The target was a bacterial DUF2267 domain-containing protein.

Target sequence: MTTKTGLDVFEKTIHKSNEWLSDLMGELHTEDRKYAYRVLRATLHALRDRLIPDEAVDLGAQLPMLIRGFYYEGWTPNATPTDDDREAFFERVSEEMSDQPGVPDPDRWIRAVFNVMANRLDVGELQNITDVLPDDFQALWPERIQS

Starting minibinder sequence: SLEKLMKIFAKYYILINQEFDLMNPKDKKLEFYYQIKFSVLAAKYYIKYLNGELDEKKADKDFQKLFDKVKKDSN

A model of the two together, with the target as the first chain:
Amino acid sequence: MTTKTGLDVFEKTIHKSNEWLSDLMGELHTEDRKYAYRVLRATLHALRDRLIPDEAVDLGAQLPMLIRGFYYEGWTPNATPTDDDREAFFERVSEEMSDQPGVPDPDRWIRAVFNVMANRLDVGELQNITDVLPDDFQALWPERIQS
Amino acid sequence: SLEKLMKIFAKYYILINQEFDLMNPKDKKLEFYYQIKFSVLAAKYYIKYLNGELDEKKADKDFQKLFDKVKKDSN
């Protein structure tokens, strides 16, 4: 195993992670990368916790390594899946963002993250995820993901 | 610097994966657990780098602690 091989792995994941954050900044119409990171983390945590552990692992496997790190932070699979309806899901995201200034807008935050996911991840894998979520979550995703 | 952070990541990625190669194949859950722990720690320091808050010596120390745990548990 060589130092070059390990370095190449991290060059790729840093590049991909920067692309995800930049895309999300564009969707949120913000230049604040810390804010975009917080929106991404909060939304991924709420989604992760709404899935059974095997589904959460399948989603995690698609994420760039550094995004996957944010995704798994604080995960307690024995306490999952949550029984969130859409409003409870919004509330979870808002609570994780409660230390941020401004009026909470979880509908906008979640749609922005789901758009980035739809552009970056395999459509079929995302459709498998949406199939196990309640029907009123469907409109949060771009139409091509809705099943 | 980003280059120094990437070298820290690559160093410990290699060391930790060498320990995974030595683990009993039935310990796949333990390997997955430590892969998650590595990705969480890497994400933490990547964010600190982006925020201009990176302490390279602390990063190396924290990754060393993770590697030490992997070695202990791989026995």
């Amino acid at each position: 195993m060589t130092t070059k091989t390990g370095l190449d792995v991290f060059e790729k994941t840093i590049h991909k992670s920067n692309e995800w954050l930049s895309d999300l900044m564009g969707e949120l119409h913000t230049e604040d990368r810390k804010y975009a990171y917080r929106v991404l983390r909060a939304t991924l945590h709420a989604l992760r916790d709404r899935l059974i552990p095997d589904e959460a692992v399948d989603l995690g496997a698609q994420l760039p390594m550094l995004i996957r790190g944010f995704y798994y932070e604080g995960w307690t699979p024995n306490a999952t899946p949550t029984d969130d309806d859409r409003e409870a899901f919004f509330e979870r995201v808002s609570e994780e963002m409660s230390d941020q200034p401004g009026v909470p807008d979880p509908d906008r935050w979640i749609r922005a993250v789901f758009n980035v996911m739809a552009n970056r991840l395999d459509v079929g894998e995302l459709q498998n995820i949406t199939d196990v979520l309640p029907d009123d979550f469907q409109a949060l995703w771009p139409e091509r993901i809705q099943s | 610097s980003l280059e120094k952070l990437m070298k820290i990541f690559a160093k410990y990625y290699i060391l930790i994966n060498q320990e995974f190669d030595l683990m009993n194949p039935k310990d796949k859950k333990l390997e997955f657990y430590y892969q998650i722990k590595f990705s969480v720690l890497a994400a933490k320091y990547y964010i600190k780098y982006l925020n201009g808050e990176l302490d390279e010596k602390k990063a190396d120390k924290d990754f060393q602690k993770l590697f030490d745990k992997v070695k202990k548990d791989s026995n």

All structures described here, and every gain or loss in binding, were computed rather than measured.

## Mutant 1: M6K

Met6, in the binder's first helix, packed against target Leu7, Glu11 and Ile14. Replacing it with lysine gave a large predicted gain, and the mutant became the working design. Lys6 no longer packed on Leu7 but stayed against Glu11 and Ile14. Lysine probably suited the site because its hydrocarbon stem could cover the isoleucine while its positive tip complemented the glutamate.

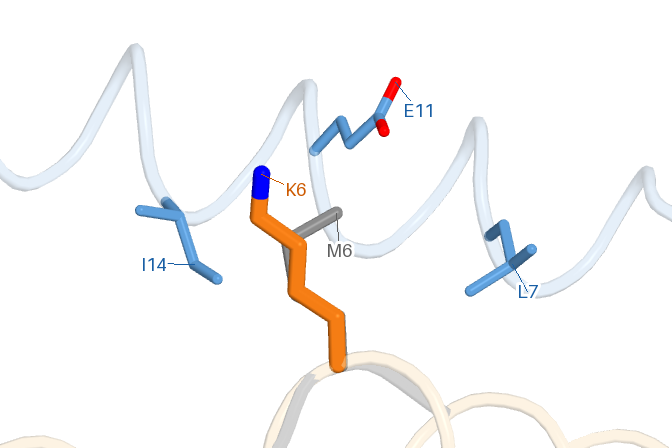
M6K beside target Leu7, Glu11 and Ile14, with the old side chain in gray, the new one in orange and target residues in blue. Throughout, dashed lines are the polar contacts of just the one model drawn; the description keeps to bonds found in a majority of the models.

## Mutant 2: F38Q+N51D

In the binder's second helix, Phe38 lay against target Phe10 and Met65, and Asn51 against target Lys34. The double mutant was predicted to bind worse and was dropped. Gln38 only grazed Met65, whereas Asp51 formed a salt bridge with Lys34. Losing the aromatic packing may have outweighed the new charge pair, although this mutant alone could not separate the two effects.

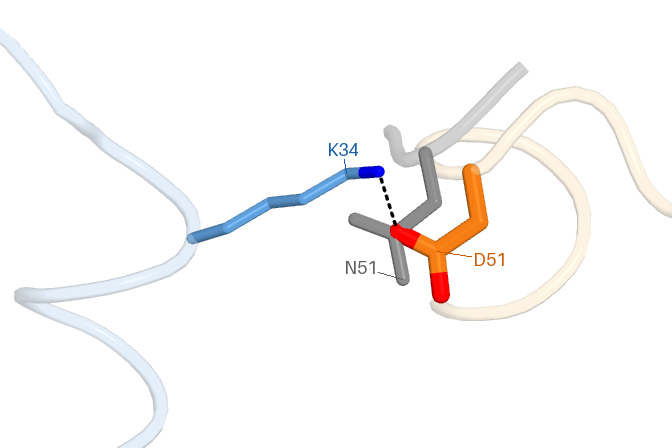
The N51D substitution next to target Lys34.

## Mutant 3: A42M

Ala42, in the second helix, made only marginal contact with target Leu66. Methionine here led to a predicted loss, so the alanine stayed. Met42 reached target Phe10, Thr13, Met65 and Leu66, but binder Phe38 came off Met65 and binder Asn51 off Lys34. The longer side chain seemed to make its contacts at the expense of existing ones.

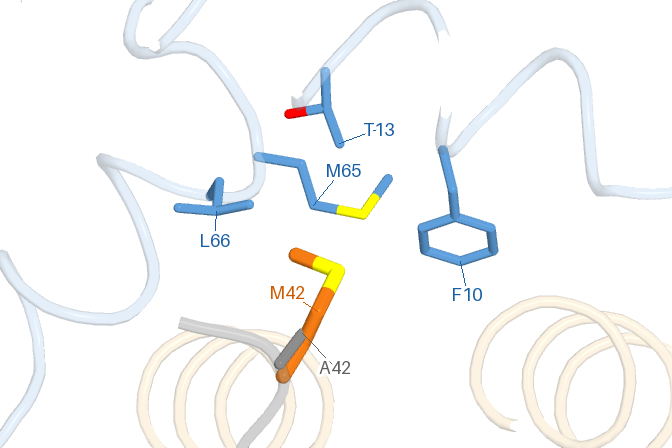
A42M among target Phe10, Thr13, Met65 and Leu66.

## Mutant 4: F9K+I47P

Phe9 in the binder's first helix rested on target Phe10, and Ile47 in the second on target Tyr37. Substituting both caused a large predicted loss, and neither change was retained. The complex could not be modelled reliably. Lysine removed an aromatic partner for Phe10, and proline, which lacks a backbone amide hydrogen, tends to disrupt helices; either could have been responsible.

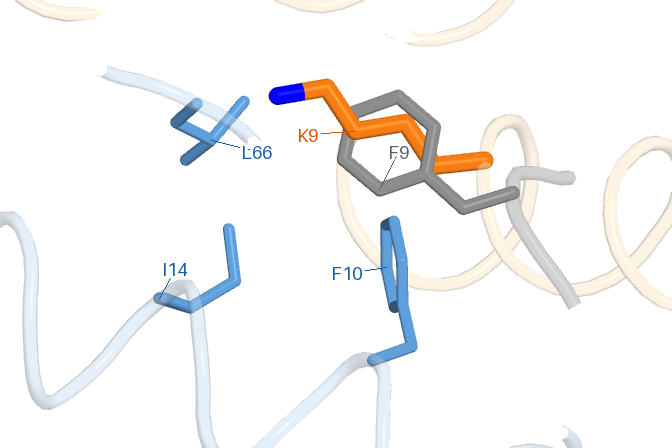
F9K with target Phe10, Ile14 and Leu66.

## Mutant 5: K6E

Lys6 of the working design packed against target Glu11 and Ile14. With its charge reversed, the binder was predicted to bind much worse, and lysine was kept. Glu6 still touched Ile14 but placed a negative charge close to Glu11, making repulsion the likely cause. The packing around target Ile14 also shifted, with binder Phe9 moving onto it and binder Tyr46 leaving.

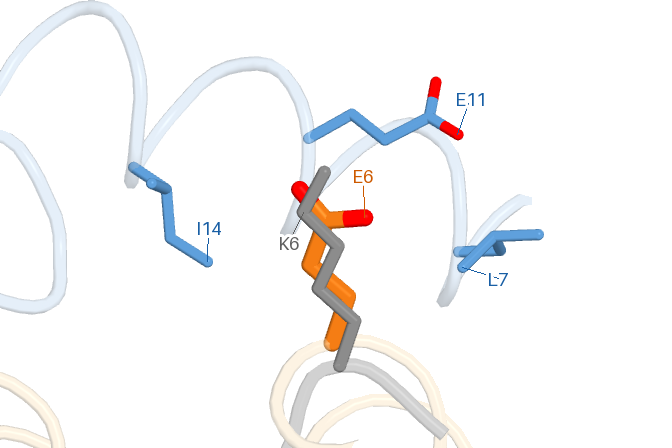
K6E near target Leu7, Glu11 and Ile14.

## Mutant 6: K6E+V40T

The same replacement of Lys6, next to target Glu11 and Ile14, was combined with one at Val40, which sat in the second helix against target Gly69, Tyr72 and Glu73. A large predicted loss followed, leaving the working design unchanged. Glu6 again lay near the like charge of Glu11. Thr40 hydrogen-bonded to the Gly69 backbone and stayed on Glu73 but lost its packing on Tyr72. Since K6E alone had been very costly, little could be inferred about threonine except that it offered no rescue.

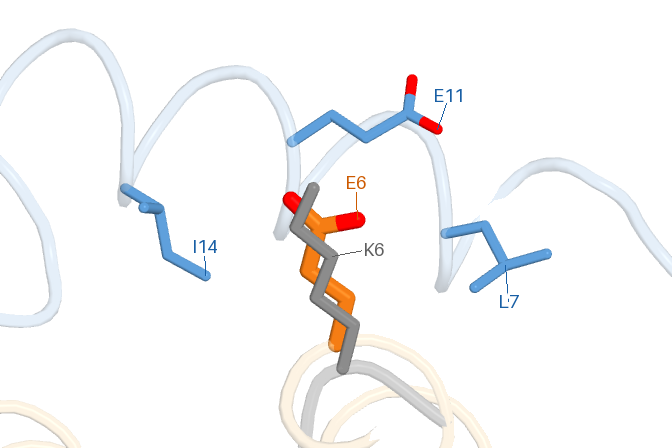
The K6E substitution of this double mutant, with target Leu7, Glu11 and Ile14.

## Mutant 7: K7A+A43L

Lys7 in the binder's first helix only brushed target Leu7, while Ala43 in the second fitted against target Leu66, Gly69 and Phe70. This mutant was predicted to bind far worse and was discarded. No dependable binding arrangement emerged. Crowding by Leu43 was a plausible cause, because a glycine on the target lets an opposing helix approach very closely, but a contribution from K7A could not be excluded.

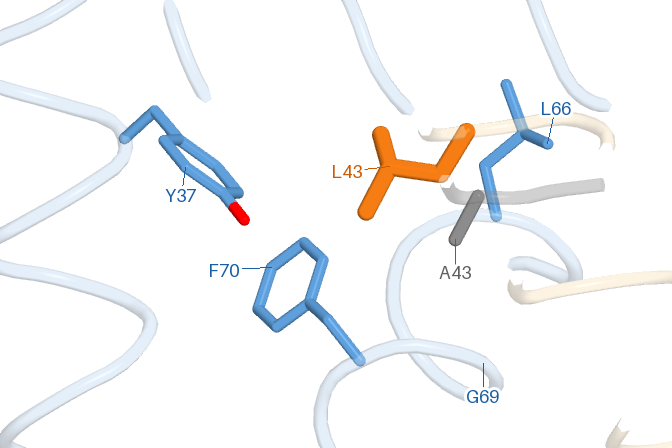
A43L facing target Tyr37, Leu66, Gly69 and Phe70.

## Mutant 8: A10I+I47Y

Binder Ala10, in the first helix, contacted target Gly6 and Leu7, and binder Ile47 contacted target Tyr37. Enlarging both produced a predicted loss, and the pair was set aside. Ile10 added packing on target Phe10 and Tyr47 on target Arg38, while binder Tyr46 lost touch with target Ile14. The extra bulk may have disturbed a close fit, though neither substitution could be singled out.

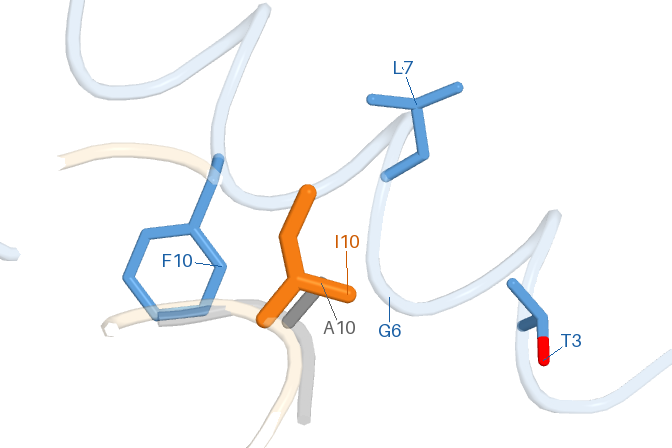
A10I with target Thr3, Gly6, Leu7 and Phe10.

## Mutant 9: A43F

Binder Ala43, which faced target Leu66, Gly69 and Phe70, was changed on its own to phenylalanine. The predicted loss was large, and the substitution was rejected. Phe43 packed on target Tyr37, Leu66 and Phe70 but not Gly69. Along the same helix, binder Phe32 moved from target Val57 to Tyr72, Phe38 left Met65, and Val40 left Tyr72. The ring appeared to push the helix out of its seat.

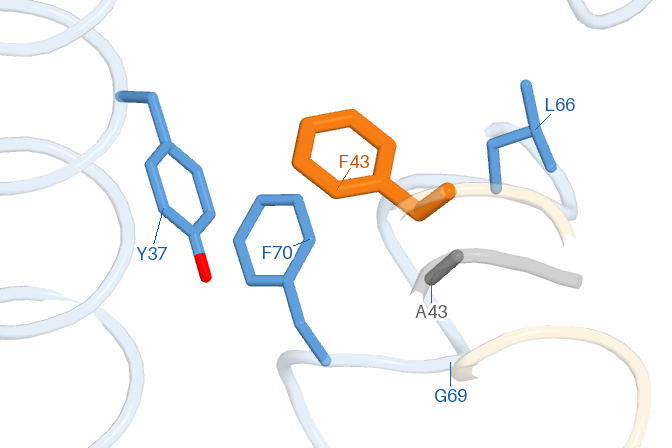
A43F against target Tyr37, Leu66, Gly69 and Phe70.

## Mutant 10: A43I

Isoleucine was next placed at Ala43, opposite the same target Leu66, Gly69 and Phe70. The mutant was predicted to bind much worse, so alanine remained. Modelling gave no trustworthy complex. Leucine, phenylalanine and isoleucine had now all appeared here in mutants with large predicted losses, suggesting that the space was too tight for bulky side chains, however hydrophobic.

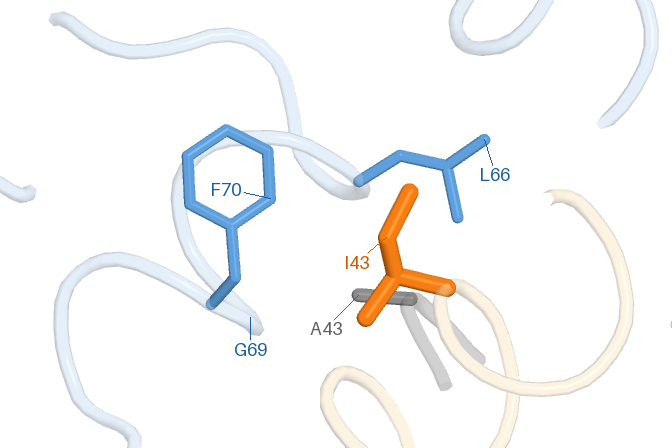
A43I opposite target Leu66, Gly69 and Phe70.

## Mutant 11: F32Y+L50F

Toward opposite ends of the binder's second helix, Phe32 packed on target Val57 and Leu50 lightly touched target Arg33. Together the substitutions gave a predicted loss and were not carried forward. Tyr32 kept Val57 and hydrogen-bonded to target Tyr72, Phe50 lay against target Arg33 and Lys34, and binder Tyr13 and Ile14 gained contact with target Met1. These added contacts did not explain the outcome.

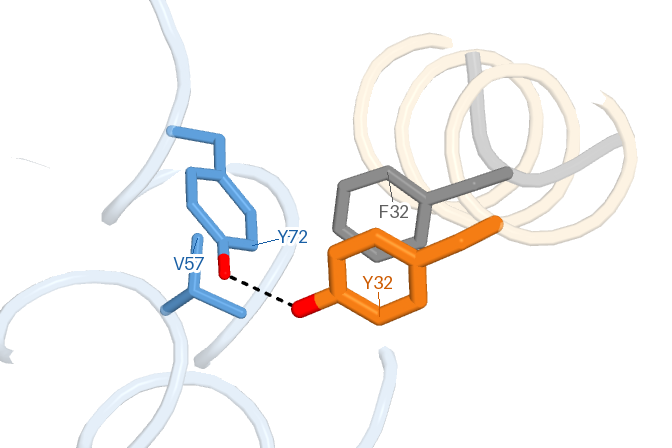
F32Y with target Val57 and Tyr72.

## Mutant 12: N51D

Binder Asn51, which lay against target Lys34, was changed to aspartate without a second substitution. This mutant was predicted to bind better and became the working design. Asp51 kept the packing and added a salt bridge to Lys34, probably benefiting from a complementary charge at almost no change in size. Binder Ile14 gained target Met1, and binder Tyr46 shifted from target Ile14 to Ser17 and Leu21. In hindsight, F38Q was the likely source of the predicted loss in mutant 2.

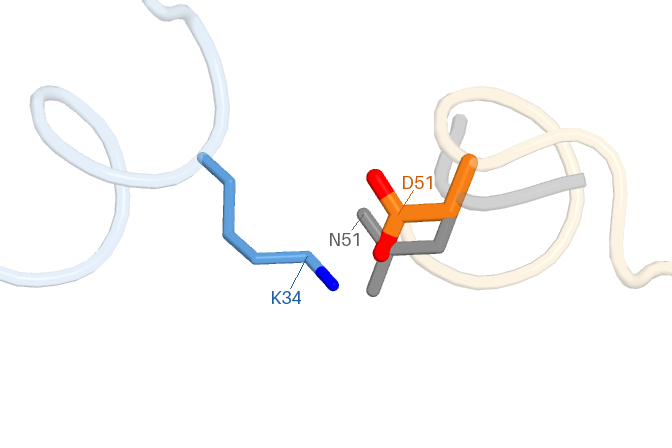
N51D as a single substitution, beside target Lys34.

## Mutant 13: I14V

Ile14, in the binder's first helix, packed on Met1, Thr2 and Thr3 at the target's N terminus. Shortening it to valine left predicted binding essentially unchanged, and the working design kept isoleucine. Val14 retained only Met1, while binder Tyr46 returned to target Ile14 and left Ser17, Leu21 and Phe70. Contacts with the possibly mobile end of the target chain seemed to count for little.

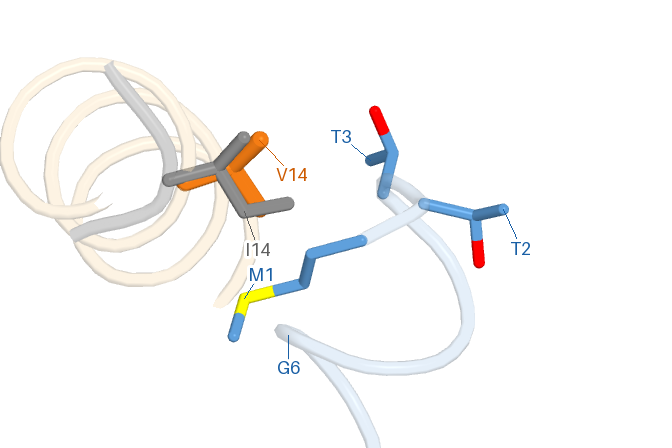
I14V near target Met1, Thr2, Thr3 and Gly6.

## Mutant 14: F38Y

Tyrosine added a hydroxyl to the ring of binder Phe38, which packed on target Phe10 and Met65. The result was a predicted loss, and phenylalanine was retained. Tyr38 touched the same residues, although binder Ile14 lost target Met1. The hydroxyl made no evident hydrogen bond to the target and may have been unfavorable in these nonpolar surroundings.

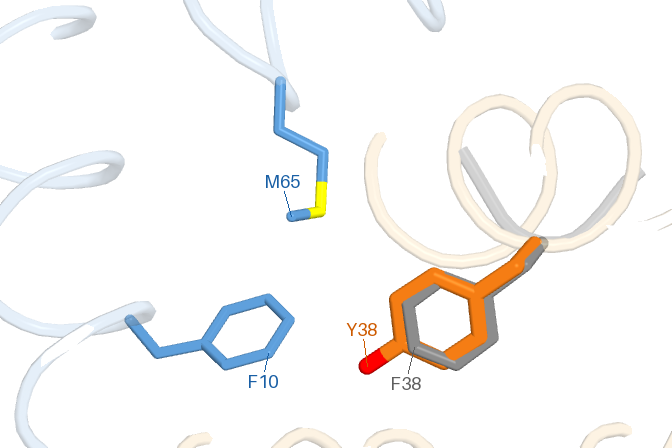
F38Y against target Phe10 and Met65.

## Mutant 15: F38Q+L50T

Binder Phe38 rested on target Phe10 and Met65, while binder Leu50 now packed on target Arg33 and hydrogen-bonded to it through its own backbone. With polar residues at both sites, the binder was predicted to bind worse, and the mutant was dropped. Neither Gln38 nor Thr50 held a persistent contact with the target, and binder Tyr13 also came away from Met65. The result fitted a preference for a nonpolar ring at position 38, though L50T may have contributed.

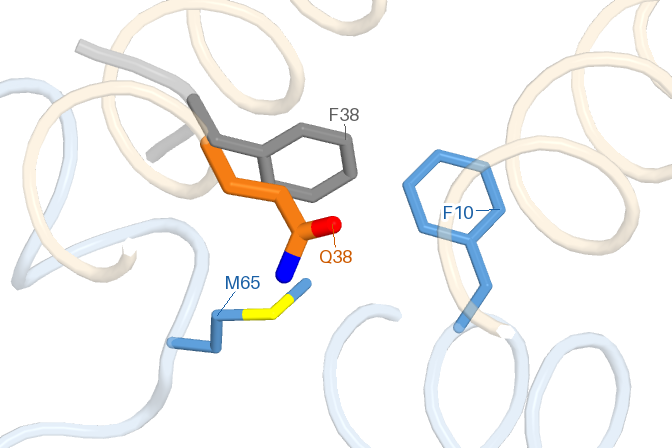
F38Q with target Phe10 and Met65.

## Mutant 16: Y46H

Tyr46, in the binder's second helix, packed on target Ser17, Leu21, Leu66 and Phe70 and hydrogen-bonded to both the side chain and backbone of target Asn18. Histidine brought a large predicted loss, so tyrosine stayed. His46 kept only Leu66, and binder Val40 lost target Tyr72 and Glu73. The smaller, more polar ring apparently could neither fill the hydrophobic site nor reach Asn18.

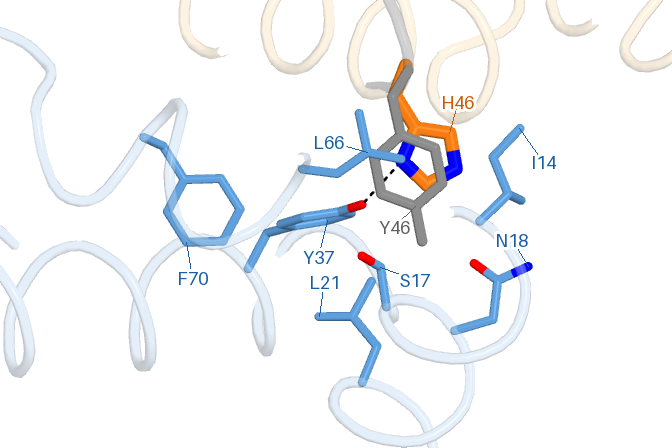
Y46H among target Ile14, Ser17, Asn18, Leu21, Tyr37, Leu66 and Phe70.

## Mutant 17: K6I

In the working design, Lys6 now formed a salt bridge with target Glu11 besides packing on it and on target Ile14. The isoleucine mutant was predicted to bind worse and was not adopted. Ile6 packed on target Phe10 and Ile14, and binder Ala10 shifted from target Gly6 and Leu7 to Phe10. Hydrophobic contact seemed unable to replace the charge pair, consistent with lysine also outperforming methionine and glutamate in the predictions.

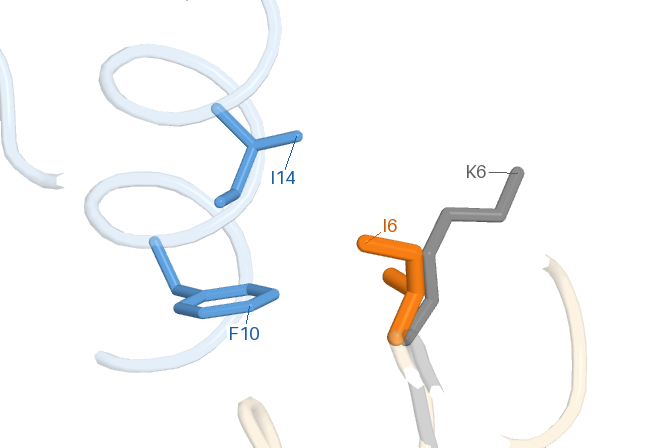
K6I with target Phe10 and Ile14, the old binder superimposed on the new pose.

## Mutant 18: K7Q+S39V

Binder Lys7 grazed target Leu7, and Ser39, in the second helix, made only faint contact with target Met65, Arg68, Gly69 and Tyr72. The pair gave a predicted gain and entered the working design. Gln7 remained peripheral, whereas Val39 packed on Met65 and Gly69, and neighboring binder Phe38 gave up Met65. A compact nonpolar group plausibly suited this patch better than a hydroxyl, but neither substitution was tested alone, so the credit could not be assigned.

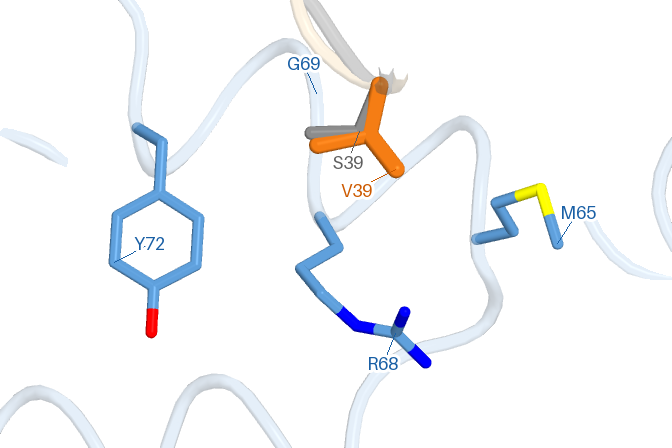
S39V with target Met65, Arg68, Gly69 and Tyr72.

## Final design and preferences of the target

The best design overall was mutant 18, which carried M6K+K7Q+S39V+N51D. It had a confidently modelled interface and was predicted to bind much better than the starting minibinder.

Final sequence: SLEKLKQIFAKYYILINQEFDLMNPKDKKLEFYYQIKFVVLAAKYYIKYLDGELDEKKADKDFQKLFDKVKKDSN

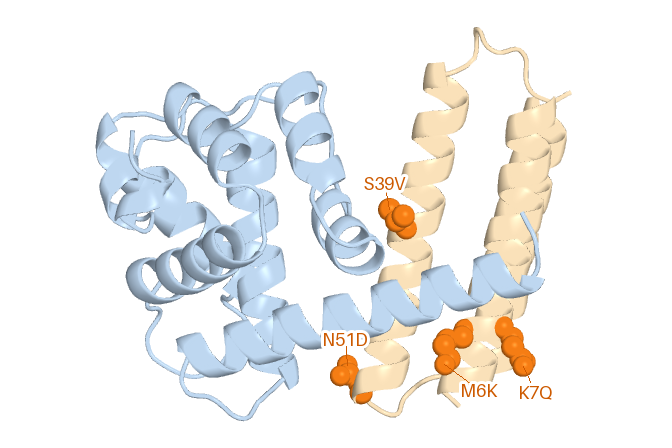
The whole final complex, with the target in pale blue, the binder in pale orange and side chains that differ from the start as orange spheres.

The predictions favored a closely fitted hydrophobic interface flanked by complementary charges. At binder position 6 they preferred lysine, which paired with target Glu11 while covering target Ile14. At position 51 they preferred aspartate to asparagine, although its partner was uncertain: it first formed a salt bridge with target Lys34, but in the final model hydrogen-bonded to target Tyr37.

Between these sites, the predictions called for tyrosine at binder position 46, able both to pack on target Leu21, Leu66 and Phe70 and to hydrogen-bond with Asn18. They favored phenylalanine at 38, against target Phe10, and small residues at 42 and especially 43, where the helix passed close to target Gly69. Valine at 39 was favored in combination with glutamine at 7, and position 14 accepted either isoleucine or valine. Binder Phe9, Ala10, Phe32, Val40, Ile47 and Leu50 also lined the interface but were changed only in double mutants, leaving their individual requirements unresolved.

The predictions argued against an acidic residue facing target Glu11, bulk at binder positions 42 and 43, polar groups at 38 and histidine at 46. Extra contacts alone were a poor guide, as several enlarged side chains touched more of the target in mutants that were predicted to bind worse.